# Side-chain replacements in a minibinder against a PqqD family protein

The target was a PqqD family protein from *Priestia megaterium*.

Target sequence: MNFQTSQNVVFTETDGEAVVLDIESGIYFGLDEVGVDIWKLIEQHGSSDKVKKNMLKMYDVQEEVLEVQLHTFLESLLEKGLITSV

Starting binder sequence: KKKKLKKKKKNVWIYEVDLEDALEDKRFSAKLLEKLLYILIYYLYIIIINIEKGEDGGEIVERYKKKIKQARILLKKNKEIEKKKAKKALKQ

Backbone model:
Amino acid sequence: MNFQTSQNVVFTETDGEAVVLDIESGIYFGLDEVGVDIWKLIEQHGSSDKVKKNMLKMYDVQEEVLEVQLHTFLESLLEKGLITSV
Amino acid sequence: KKKKLKKKKKNVWIYEVDLEDALEDKRFSAKLLEKLLYILIYYLYIIIINIEKGEDGGEIVERYKKKIKQARILLKKNKEIEKKKAKKALKQ
């Protein structure tokens, strides 16, 4: 699947943690270290497959575990309107 | 060199930020909270300016002004919590 971050979202990061502000709604979300890595990979690649491949290089985790958790995370970002499918 | 993957709740690595609870949430560092509050104030101000230029503005402007006031109060409180977190930061 292909994604892009919403143009109405402002991202800021400190020490591997971040906040994403939806400018339109005024609602904000925290991202922990893993969420930040995924967010940046979405911005860089836009492909869930490429995000997964890069995460496997970055994290000591089995592919099957990451795939489930990544899918859940991406679905959450879509539901919140923080990313859009392309 | 690989990091350990942390599993968090059913919604994994994102959580909605309730500023009223953020001061007590150990997952939310003082540095990040301070930065969030400055950014929030900045963008809420920009939103208000755009509304006042061409909109009736009513409830929306007041909602954003209220969020700005809340954010400023939280900045003040966060400074005091930062002193307490110095003790916690020694263990991270």
């Amino acid at each position: 699947m292909n994604f892009q971050t919403s143009q109405n979202v402002v991202f800021t990061e400190t020490d591997g943690e971040a906040v994403v502000l939806d400018i339109e709604s005024g609602i904000y979300f925290g991202l922990d270290e893993v969420g930040v890595d995924i967010w940046k990979l979405i911005e860089q690649h836009g492909s869930s497959d490429k995000v997964k491949k890069n995460m496997l290089k970055m994290y000591d985790v089995q592919e099957e575990v990451l795939e489930v958790q990544l899918h859940t995370f991406l679905e959450s970002l879509l539901e919140k309107g923080l990313i859009t499918s392309v | 060199k690989k990091k350990k993957l942390k599993k968090k709740k059913k919604n994994v690595w994102i959580y909605e930020v309730d500023l009223e609870d953020a001061l007590e949430d150990k997952r939310f560092s003082a540095k990040l909270l301070e930065k969030l509050l400055y950014i929030l104030i900045y963008y809420l101000y920009i939103i208000i300016i755009n509304i006042e230029k061409g909109e009736d503005g009513g409830e929306i402007v007041e909602r954003y002004k209220k969020k700005i006031k809340q954010a400023r109060i939280l900045l003040k409180k966060n400074k005091e919590i930062e002193k307490k977190k110095a003790k916690k930061a020694l263990k991270q």

All structures and binding outcomes described here were computed, not measured.

## The binder's strand and second helix

The first variant combined V17A and Y43V. Binder Val17, in the strand, had formed a backbone hydrogen bond with target Tyr28 and rested against Tyr28 and Phe29, while binder Tyr43, in the second helix, had covered target Val10 and Ile23. Relative to the starting design, the predicted outcome was a gain, and the variant became the current lead. Ala17 still met target Tyr28, and Val43 only grazed Ile23. The reduced contacts did not explain the gain, and neither replacement could be credited alone.

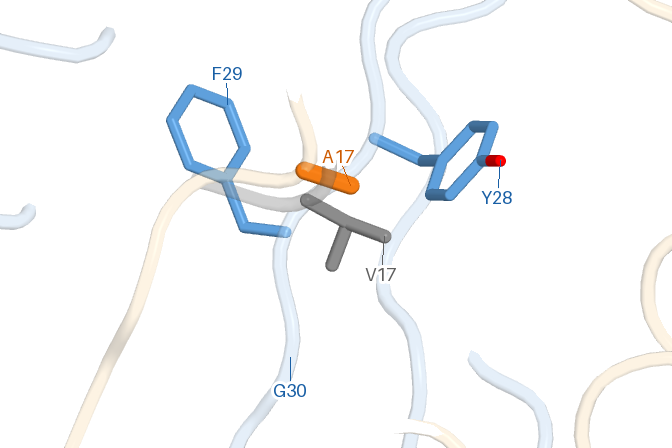
V17A beside target Tyr28, Phe29 and Gly30, with the old side chain in gray, the new one in orange and target residues in blue. In every panel, a dashed line is a polar contact in that particular model; the discussion ignores those that don't recur across predictions.

W13L replaced a loop tryptophan that had made a backbone hydrogen bond with target Asp32 and lain against Val34, Ile38, Gln69 and Phe73. The predicted result was a loss of affinity, and the lead was retained. The variant could not be placed reliably on the target, perhaps because leucine filled less of this largely nonpolar site.

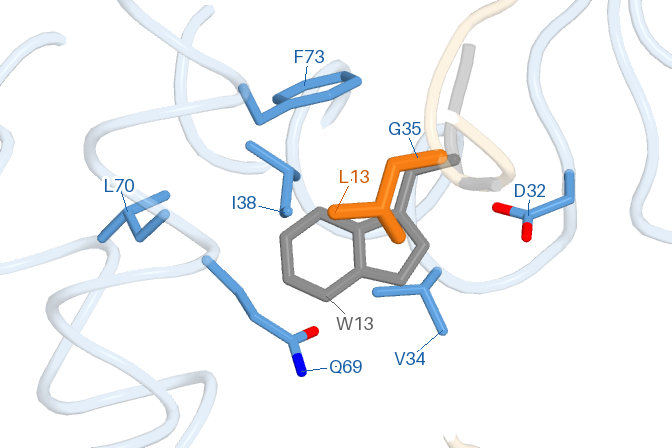
W13L among target residues including Asp32, Val34, Ile38, Gln69 and Phe73.

L36A shortened a second-helix residue that had contacted target Val19 and Tyr28. This variant was expected to bind more weakly than the current lead and was dropped. Ala36 only skimmed target Thr12, Val19, Leu21 and Tyr28, suggesting that a methyl group was too short to cover this face of the sheet.

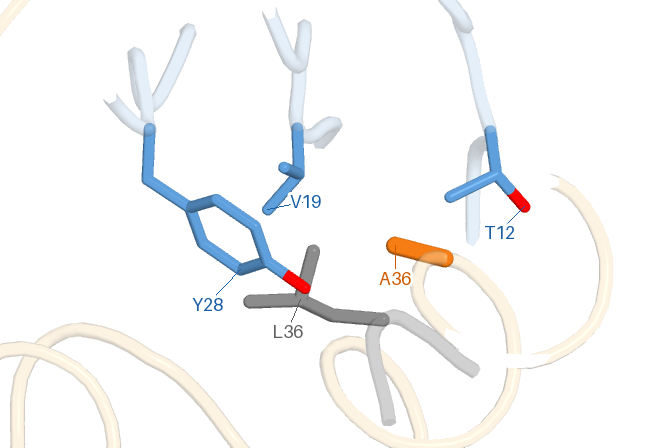
L36A opposite target Thr12, Val19 and Tyr28.

One turn along the helix, L40K replaced a leucine that had leaned on target Leu21. The target was predicted to find this binder a far looser partner, and the lead stood. No dependable bound arrangement emerged. A likely cause was the cost of placing a charge against a nonpolar patch.

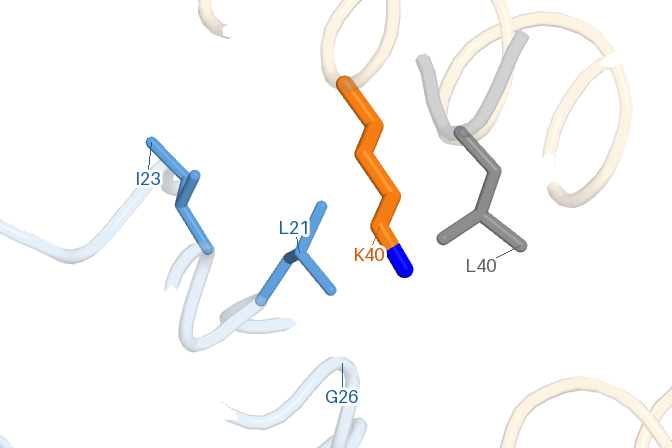
L40K near target Leu21, Ile23 and Gly26.

## The target's sheet and adjoining loops

F28Q altered a binder loop residue whose ring had touched target Val19, Tyr28, Phe29 and Gly30. Compared with the current lead, the computed outcome was a gain, and F28Q was carried forward. Binder Gln28 lay against target Tyr28 and hydrogen-bonded to it, while binder Glu16 gained a salt bridge with target Lys80. These polar interactions may have outweighed the lost ring contacts.

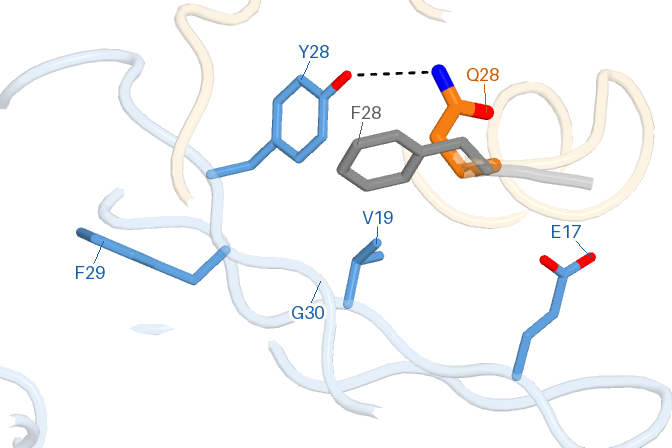
F28Q with target Glu17, Val19, Tyr28, Phe29 and Gly30.

K35R and Y64A were introduced together. Binder Lys35 had hydrogen-bonded to the backbone of target Glu13, and binder Tyr64, in the third helix, had touched and hydrogen-bonded to target Glu24. The prediction was a large loss of affinity, and neither was kept. The model gave no reliable complex, so contacts could not show which replacement was responsible.

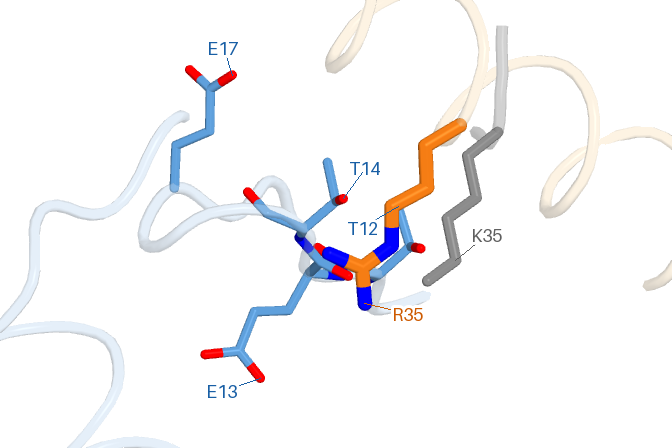
K35R near target Thr12, Glu13, Thr14 and Glu17, with the variant superimposed on the earlier design's pose.

The next variant paired K3M with A17I. Binder Lys3 had formed salt bridges with target Glu33 and Asp37, touched Tyr59 and made backbone hydrogen bonds with Met58 and Asp60; binder Ala17 had paired with target Tyr28. Binding was expected to be much weaker than for the current lead, which was retained. Met3 preserved the backbone bonds but lost both salt bridges. Ile17 reached target Phe29 and Gly30, while binder Leu19 lost its backbone bond with target Gly26. Either the missing charge or crowding along the strand could have accounted for the loss.

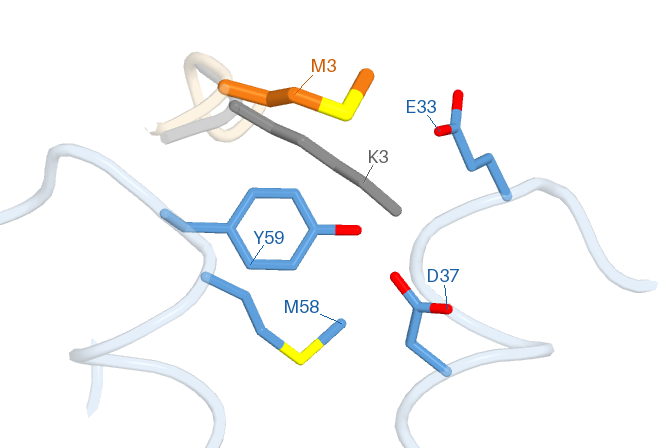
K3M beside target Glu33, Asp37, Met58 and Tyr59.

L5N and S29N changed two binder loops. Leu5 had nestled against target Val34, Tyr59 and Val61, and binder Ser29 had hydrogen-bonded to target Glu17. Together the replacements made a far looser predicted partner and were discarded. Neither asparagine held a persistent contact, and binder Lys2 lost its contacts with target Leu56, Lys57 and Met58. A polar residue at position 5 may have released the N-terminal segment, although its effect was not isolated.

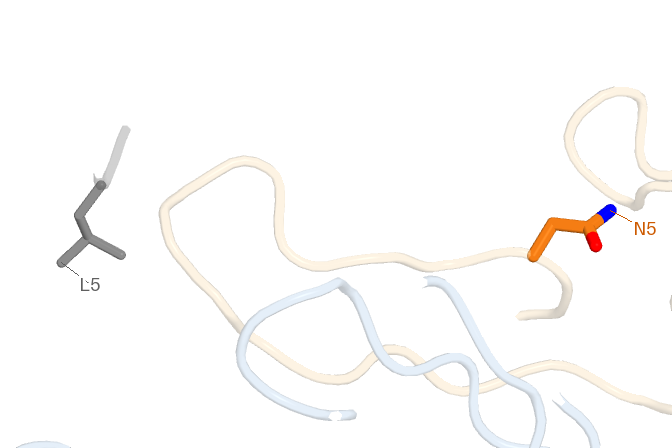
L5N, with the old binder superimposed on the new pose and no target residue near enough to draw.

## Along the strand and around target Leu21

I14F enlarged a strand residue that had contacted target Phe29, Leu31, Phe73 and Lys80. Against the current lead, the modelled outcome was a loss, and isoleucine stayed. Phe14 kept the nonpolar partners but touched target Ser76 instead of Lys80, and binder Asp25 and Gln28 lost their hydrogen bonds to target Tyr28. The larger ring may have shifted the binder's seating.

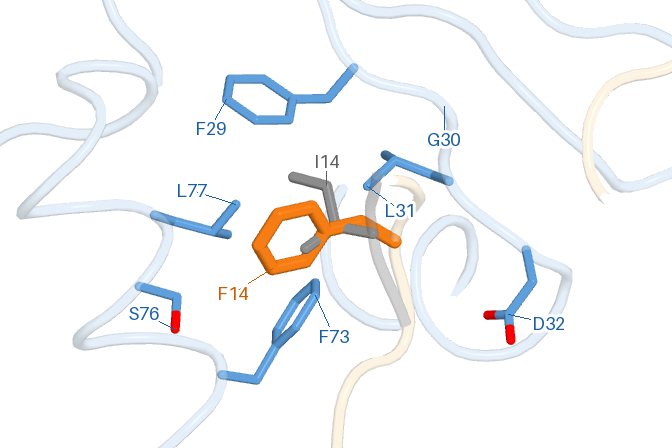
I14F among target residues including Phe29, Leu31, Phe73 and Ser76.

K1S was combined with L40Y. Binder Lys1 had made no lasting contact, whereas Leu40 had rested on target Leu21 and Ile23. The predicted result was a gain of affinity, and both replacements entered the lead. Ser1 remained unengaged. Tyr40 kept the leucine's contacts and added a hydrogen bond to the backbone of target Ile23, making it the more plausible contributor, though it was not tested alone. Unlike lysine, tyrosine offered a polar tip on an uncharged ring.

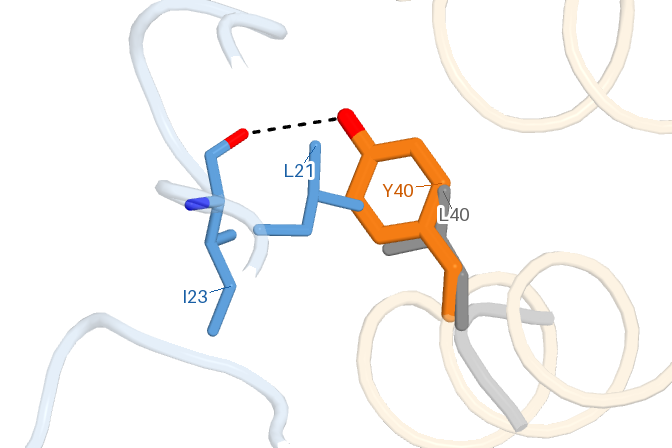
L40Y against target Leu21 and Ile23.

D18P replaced a strand aspartate that had only brushed target Gly26, Ile27 and Tyr28. The variant was expected to bind more strongly than the current lead and succeeded it. Pro18 was just as peripheral, although binder Asp25 now lay against target Tyr28. The contacts explained little; proline may have restrained the backbone in a suitable shape, or removing the charge may have helped.

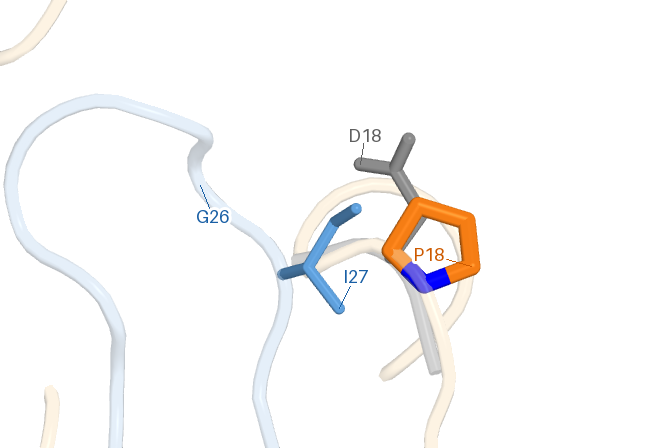
D18P next to target Gly26 and Ile27.

Y15E and L19I were tested together. Binder Tyr15 had lain over target Gly30 and paired with its backbone, while binder Leu19 had touched target Leu21 and paired with the backbone of Gly26. The target was predicted to find this variant a looser partner, and it was set aside. Both backbone bonds survived, but Glu15 no longer covered Gly30, and Ile19 met target Gly26 and Tyr28 instead of Leu21. Either change in packing could have contributed.

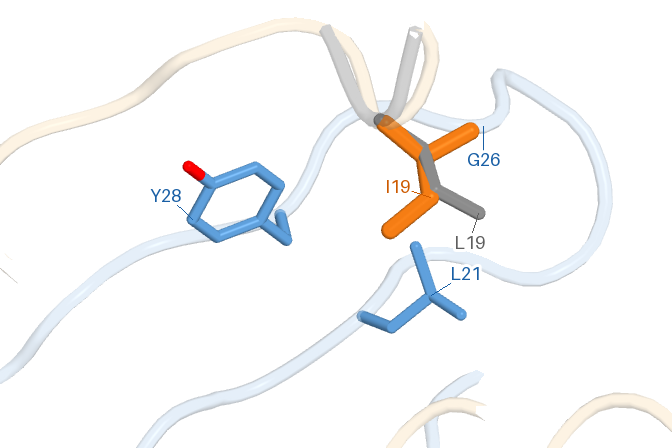
L19I, from the paired variant, with target Leu21, Gly26 and Tyr28.

## The binder's N-terminal loop and first helix

L5K was paired with E16R. Binder Leu5 had occupied the patch formed by target Val34, Tyr59 and Val61, and binder Glu16 had touched target Phe29 and formed a salt bridge with Lys80. The computed outcome relative to the current lead was a loss, so neither was adopted. Lys5 moved to target residues Lys57 through Asp60, where binder Lys2 lost contacts. Arg16 touched target Ile27 and Phe29 but lacked the salt bridge. Losing either the nonpolar anchor or the charge pairing was a plausible cause.

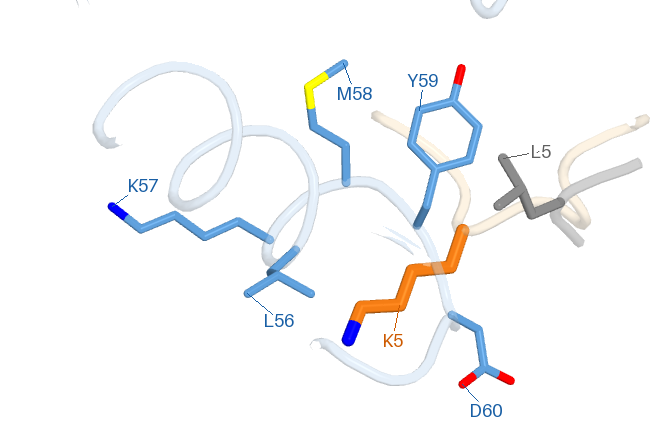
L5K beside target Leu56 through Asp60, with the old binder superimposed on the new pose.

W13L was then revisited in the updated lead, where Trp13 still contacted target Asp32, Val34, Ile38, Gln69 and Phe73. This time essentially no change in affinity was predicted, and tryptophan remained. Leu13 moved onto target Phe29, Leu31, Phe73 and Leu77, and binder Ile14 gained a backbone bond with target Gly30. The strand appeared to have slipped in register, which may have compensated for the missing ring in this background.

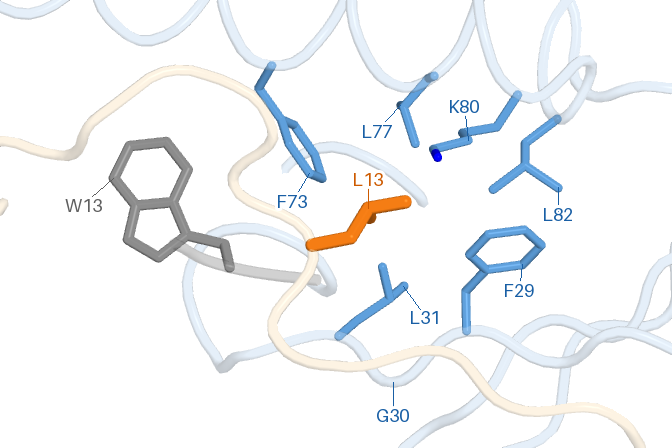
W13L with target residues including Phe29, Leu31, Phe73 and Leu77, the old binder being superimposed on the new pose.

A22L enlarged a first-helix residue that had sat against target Tyr28. Binding was expected to be on par with the current lead, which was kept. Leu22 scarcely reached Tyr28, and binder Gln28 traded that tyrosine for target Val19, while binder Leu33 gained contact with the tyrosine. These exchanges may have roughly cancelled.

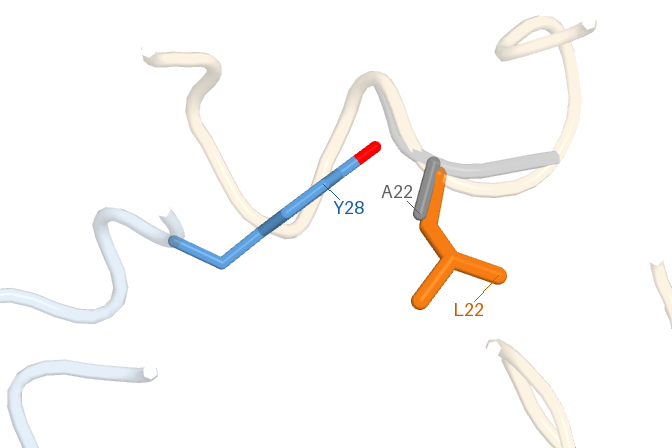
A22L next to target Tyr28.

L19I was also made alone, replacing the leucine that had touched target Leu21 and bonded to the backbone of Gly26. It gave a looser predicted partner and was not retained. Ile19 kept both interactions and added packing against target Gly26 and Tyr28, so the contacts did not explain the loss. A β-branched side chain may have suited the first helix less well. This replacement could therefore have accounted for the earlier loss alongside Y15E.

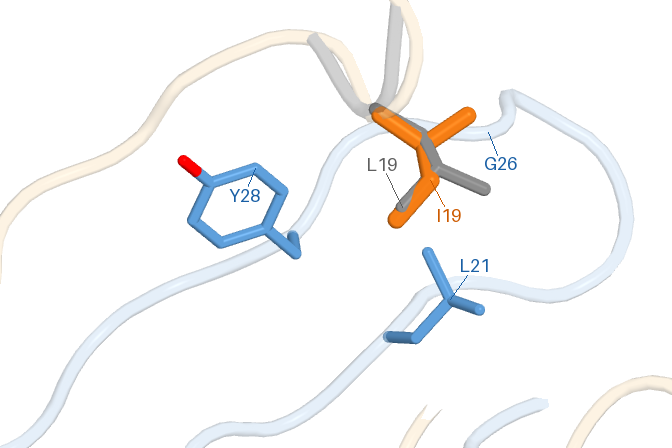
L19I with target Leu21, Gly26 and Tyr28.

## The complete interface

The best design carried K1S, V17A, D18P, F28Q, L40Y and Y43V, and was predicted to bind far better than the starting binder.

Final binder sequence: SKKKLKKKKKNVWIYEAPLEDALEDKRQSAKLLEKLLYIYIYVLYIIIINIEKGEDGGEIVERYKKKIKQARILLKKNKEIEKKKAKKALKQ

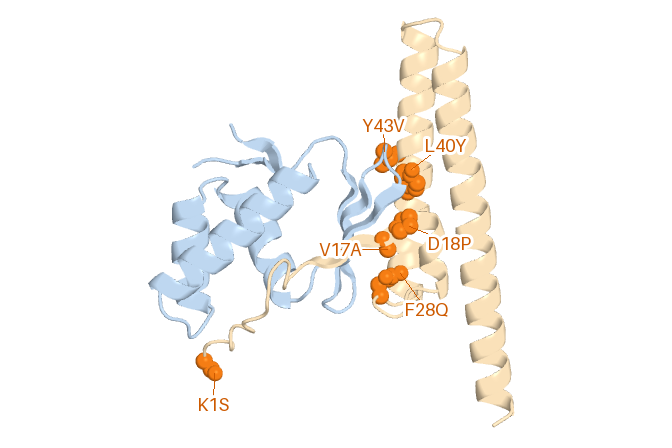
The final complex, with the target in pale blue, the binder in pale orange and side chains that differ from the start as orange spheres.

The predictions favored a binder strand paired with the target's backbone from Gly26 to Asp32, with a helix covering the adjacent sheet. Along the paired segment, they preferred isoleucine to phenylalanine at binder position 14, proline to aspartate at 18 and leucine to isoleucine at 19. Trp13 filled a site between target helices, where leucine was at best neutral. On the sheet, they favored a substantial nonpolar side chain at binder position 36, an uncharged one at 40 over target Leu21 and Ile23, and a glutamine at 28 able to hydrogen-bond to target Tyr28.

Paired replacements gave more tentative support to a positive charge at binder position 3 facing target Glu33 and Asp37, a nonpolar residue at 5, an acid at 16 facing target Lys80, a small residue at 17, tyrosine at 40, and retention of binder Lys35 and Tyr64. Overall, the predictions argued against putting charges on the nonpolar patches, shortening the side chains that covered the middle of the sheet, or adding bulk along the paired strand.